# A minibinder for a Nudix hydrolase domain

The target was a Nudix hydrolase domain-containing protein from Candidatus Daviesbacteria.

Target sequence: MDDRITKDAPLVADYHDKGKIYKFRYYELGNYDRLDLNMVRQIYGVCFYLDQMVIVLNGKKRTWGLAGGTPKEGENIQQAFEREVQEETNMQVLRWRLIGVQEVTDPNGSVYYQLRVACKVKPFGDFVSDPGGVITEVKFIDPRDYKNYFNWGEIGEQIINRANQIKSKL

Starting binder: VRVDDDTSLEFDFDPASDIILVRMRRKGDPPLDFRVFLRRDPSGRRRIVQIIAEGAAGPLPDDDEAYDIVIKAVDRYLE

The predicted pose of the binder on its target:
Amino acid sequence: MDDRITKDAPLVADYHDKGKIYKFRYYELGNYDRLDLNMVRQIYGVCFYLDQMVIVLNGKKRTWGLAGGTPKEGENIQQAFEREVQEETNMQVLRWRLIGVQEVTDPNGSVYYQLRVACKVKPFGDFVSDPGGVITEVKFIDPRDYKNYFNWGEIGEQIINRANQIKSKL
Amino acid sequence: VRVDDDTSLEFDFDPASDIILVRMRRKGDPPLDFRVFLRRDPSGRRRIVQIIAEGAAGPLPDDDEAYDIVIKAVDRYLE
């Protein structure tokens, strides 16, 4: 039995950019009752349509990843996530649950949160475009194949595995 | 190839798979490697269709330049 991934025993990683260091701490979390929501900078979701996982392509960086983004002024977390999913995939969010939080410490020592959710979606229709954004393509994949598209190390594996474990309860 | 005093890229192209392995080395940083996937467009030229950074803990920060450096260098390499 693996130990649970908690705030006191998180998964950790870092990224180095010419001496600037970003530090990441990921832990599982089922609700945000105890989070300072002002620190939430992004929300990303592992979105499922039936048993397939939804991924999106950032056309500028040419990188695949999860749907989501940054709340706009005046949006709560639900509004922001649902808007981002609809803009980036043309899909309706039916249900979603928080599965974890990635704490990011930037090179200046400031901390912010990236929320990770699992989500059930239903397409409104085909994806056409992400006006004002960078997403250029949407794909449905078997969740077991995600490493063919992006590699986020151990933290990414945990996020995808946990989302897949709970998708039948969404 | 040298991008600047602190950054170099090494390319390893496999034409059979149409993948370029790009090894980015920045002074003082751990190695950062990329798999750059290519596909021929209708004119027959190879174009970048996706990039996977190895060992990153998630998407790189929005203002990070690593993908831009790789894309520019690979585009030049393919010319």

All structures here were modeled, and every effect on binding is a prediction drawn from them, not a measurement.

## The strand and loops around target W64 and H16

The first mutant carried Q50T, D62Y and D68E, and its predicted binding was preserved. On a binder strand, T50 still lay against target W64 but lacked the glutamine's hydrogen bonds to that residue and the target N148 backbone. Helical E68 gave up a salt bridge to target K61, which the backbone of loop residue Y62 now hydrogen-bonded. The starting design remained the parent, the best design so far and the basis for further mutants.

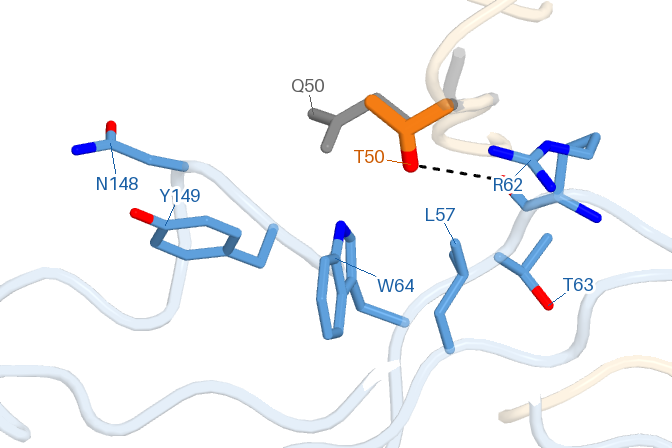
Q50T near target W64 and N148, with the old side chain gray, the new one orange and target residues blue. The close-ups each come from a single predicted structure, whose polar contacts are dashed; the text follows the consensus of the predictions, so the two can differ.

D29E, I51L and P59E left the modeled hold on the target looser than the parent's. Loop residue E29 and strand residue L51 retained their predecessors' contacts. The main change was at loop position 59, which traded target W152 for packing on target Y44 and a salt bridge with target R116. Losing proline's rigidity may have outweighed that charge pair.

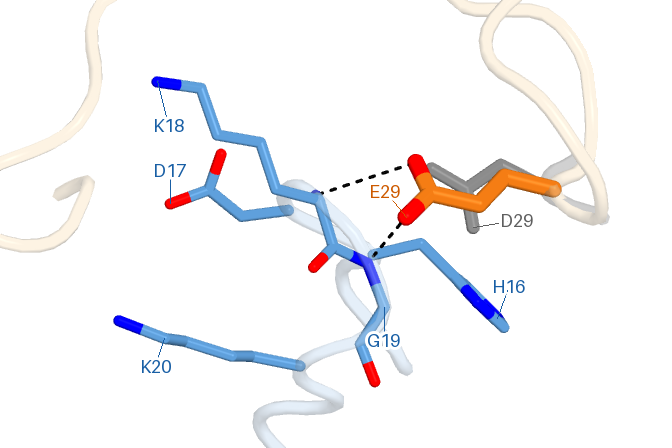
D29E beside target H16, K18 and G19.

Predicted affinity was essentially unaltered by I51V, D64S and I71L. Binder positions 51 and 71 both lost side-chain contact with target R62, but V51 kept its backbone pairing there. In the helix, S64 preserved the aspartate's hydrogen bond to target Y15 without placing a negative charge near target D17. The parent stayed.

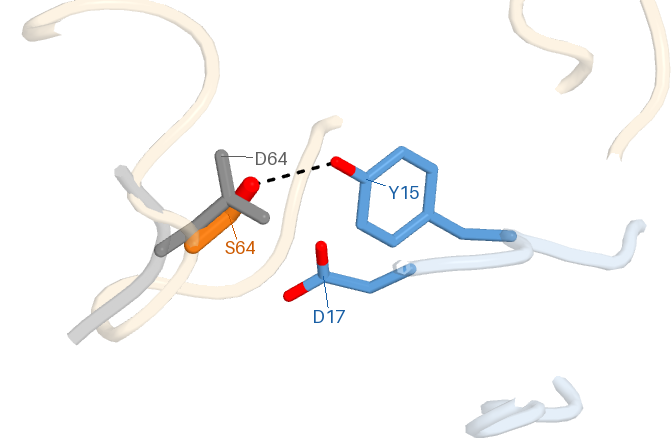
D64S with target Y15 and D17.

With the loop mutations D29G, G58A and L60F in place, computed binding was weaker. G29 lost the hydrogen bonds to the backbone of target K18 and G19, a plausible cost. A58 met target F24 as binder A57 left it, while F60 lay on target Y15 as leucine had.

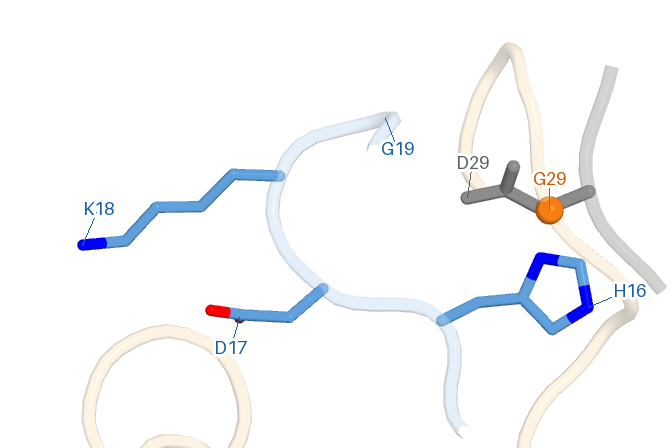
D29G near target H16, K18 and G19.

Once Q50I, P59V and Y67N were made, the binder was predicted to grip more loosely. I50 exchanged hydrogen bonding for nonpolar contact with target L57 and W64, and V59 stayed on target W152. Helical N67 bonded to the target K61 backbone but no longer covered target K61 and T63, suggesting that an aromatic ring was useful there.

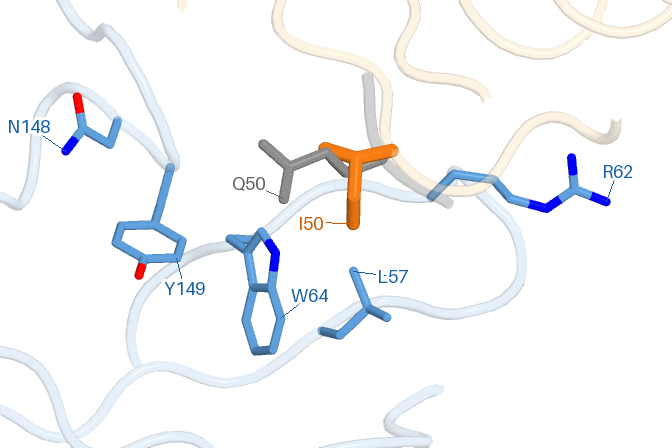
Q50I beside target L57 and W64.

## The loop and helix near target N151, Y15 and K61

Given D29N, E54K and G58T, the model expected greatly diminished binding. N29 kept its bonds to the target backbone but left target H16. The charge reversal at loop position 54 removed a hydrogen bond to target N151. T58 reached target Y44, Q114, R116 and W152, yet binder P61 lost target Y15 and Y22. The new contacts apparently could not offset the losses.

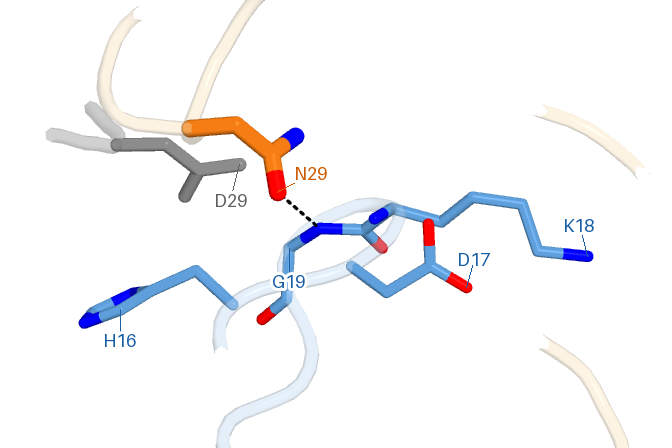
D29N near target H16, K18 and G19.

Predicted binding under R26K, A57L and D64M was severely impaired. From its strand, binder R26 had formed a salt bridge with target D17 and hydrogen bonds to target Y15 and the H16 backbone. Lysine kept the charge but none of these bonds, probably because it lacks arginine's broad array of donors. L57 also slipped off target F24, and M64 could only rest against target Y15.

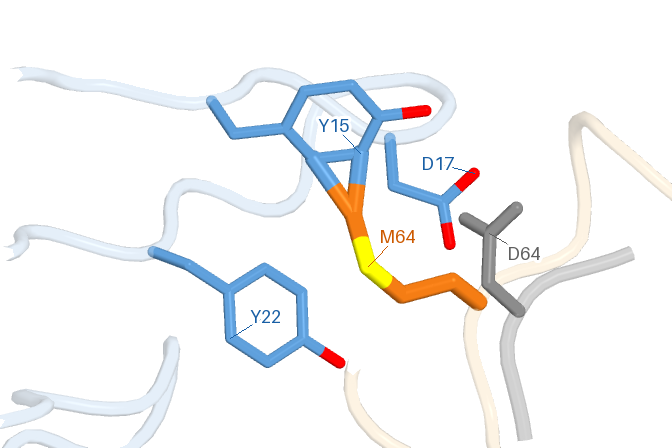
D64M with target Y15, D17 and Y22.

L32N, A56L and A66V left the computed hold about as it was. Strand residue N32 withdrew from target Y15, while loop residue L56 settled against that ring, giving up a backbone bond to target G153. One leucine may have stood in for the other. Helical V66 remained peripheral, and the parent was retained.

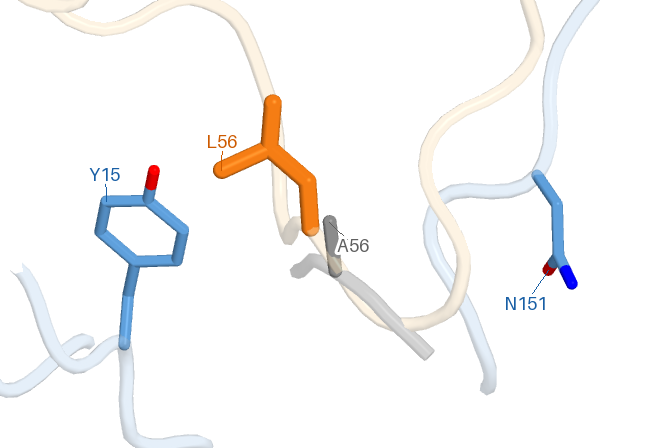
A56L near target Y15 and N151.

Modeled affinity was heavily compromised by I51H, A57S and D64R. H51 added contacts with target K61 and T63, but polar S57 scarcely reached target F24. R64 abandoned target Y15 and brought a positive charge beside target K61, a likely source of repulsion.

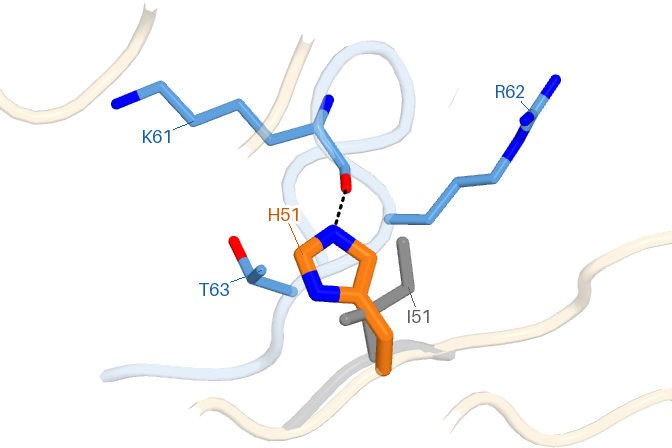
I51H beside target K61, R62 and T63.

## Contacts with target K18, R62 and W64

With D4M, Q50E and E54M in place, predicted binding was far weaker. The methionines made no stable contacts, forfeiting the salt bridge from the binder's first strand to target K18 and the hydrogen bond to target N151. E50 still touched target W64, but its carboxylate could not replace glutamine as a hydrogen-bond donor.

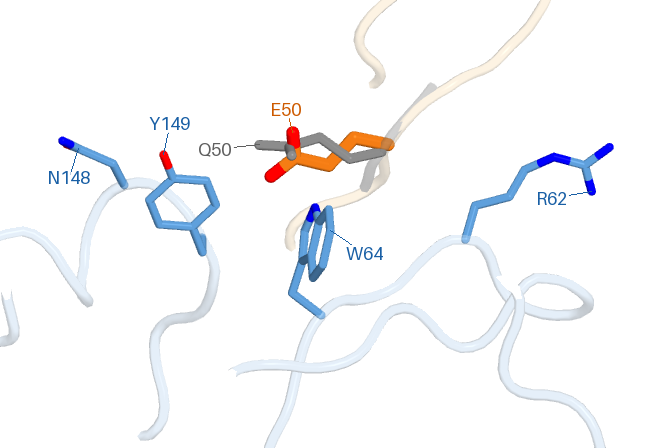
Q50E near target W64 and N148.

Once D4N, I48Y and D68Y were made, the modeled grip was much looser. Strand residue Y48 leaned on target R62 as isoleucine had, while the salt bridges to target K18 and K61 both disappeared. The K61 bridge had also been lost with D68E, at no net cost, so that loss alone was an unlikely explanation.

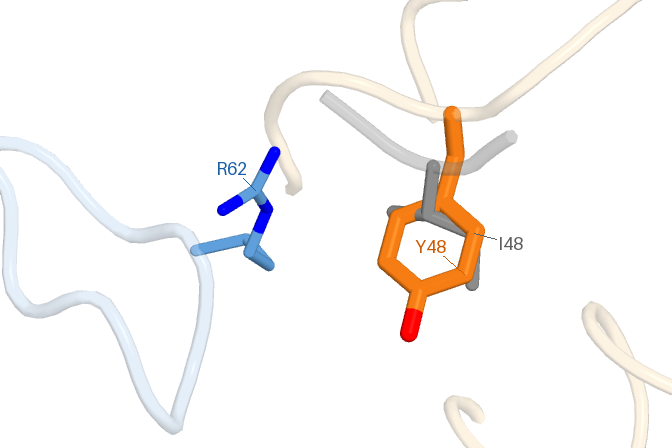
I48Y beside target R62.

Given Q50H, A56L and A57P, the model expected improved binding, and this mutant became the parent. H50 lay against target W64 without the glutamine's hydrogen bonds. L56 covered target Y15, and P57 met target A13 as well as F24. The backbone of binder G55 and L56 paired with target N151, and that of G58 bonded to target R116. Proline may have stiffened the loop in a suitable shape, though no mutation was tested alone.

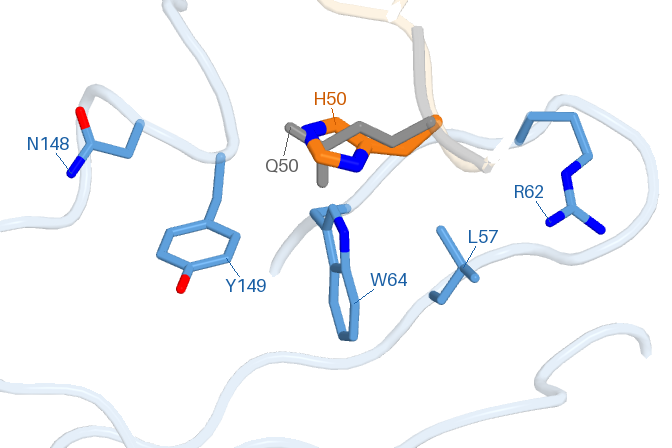
Q50H with target W64, N148 and Y149.

## The surface from target D17 to W152

Predicted binding under R26K, D29H and R35D was sharply impaired relative to the new parent. K26 again lost the arginine's polar bonds, and H29 touched target H16 without bonding to the backbone of target K18 and G19. Strand position 35 had only grazed target K147, so the damage probably lay around the target H16 to G19 segment.

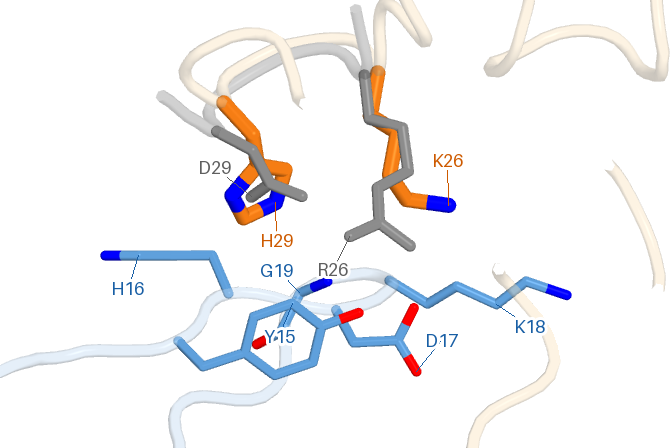
R26K and D29H beside target Y15, H16, D17, K18 and G19.

A53P, G55D and D64E left the expected hold much as it was. P53, on the strand, made little contact, and loop residue D55 added a hydrogen bond to target N151. E64 lost the bond to target Y15, which therefore seemed dispensable. These mutations were not carried forward.

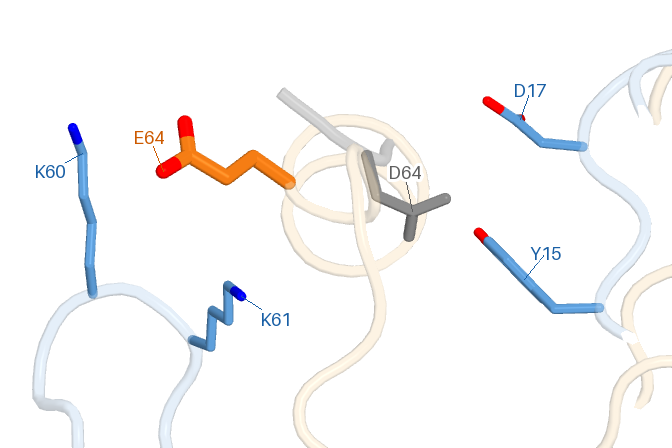
D64E near target Y15, D17, K60 and K61.

Predicted affinity was improved by G58F, L60A and Y67F, and all three were kept. F58 lay among target Y44, G65, L66 and W152, with its backbone bonded to target Q102 and R116. Its ring plausibly filled space that alanine and threonine could not. A60 largely released target Y15, perhaps making room for the loop to settle. F67 still covered target K61 and T63, suggesting that the tyrosine hydroxyl was unnecessary.

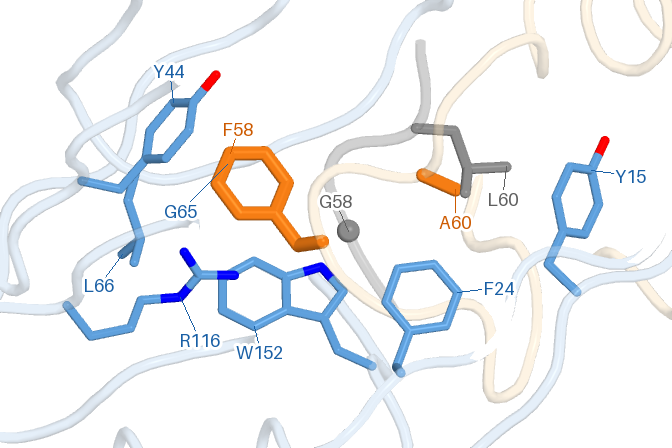
G58F and L60A with target Y15, F24, Y44, G65, L66, R116 and W152.

## What the predictions favor

The best design carried Q50H, A56L, A57P, G58F, L60A and Y67F. It was predicted to bind better than the starting design, with a confidently modeled interface.

Final binder: VRVDDDTSLEFDFDPASDIILVRMRRKGDPPLDFRVFLRRDPSGRRRIVHIIAEGLPFPAPDDDEAFDIVIKAVDRYLE

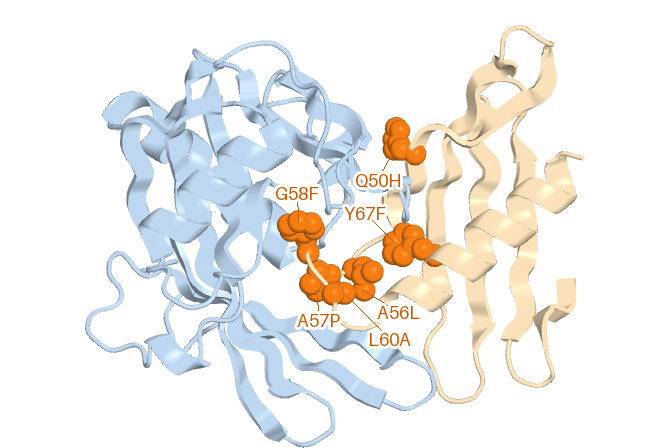
The final complex, with the target pale blue, the binder pale orange and side chains that differ from the start as orange spheres.

Because mutations came in groups, preferences at single positions remain inferences. The predictions favor a nonpolar binder loop, with leucine at 56 on target Y15, proline at 57 on target F24 and phenylalanine at 58 between target Y44 and W152. They also favor a strand paired with the target R62 backbone, carrying an aliphatic residue at 51 and histidine at 50 against target W64, and an aromatic ring at helix position 67 over target K61 and T63.

Among polar residues, they favor keeping binder R26 and D29 against target H16 to G19, and E54 at target N151. Every mutant that replaced one of these, or D4 or P59, scored worse, although D4 made no steady contact in the final model. Binder position 64 tolerated serine or an acidic side chain. The choices to avoid are lysine at 26, leucine or serine at 57, and methionine or arginine at 64, each of which appeared only in mutants with much weaker predicted binding.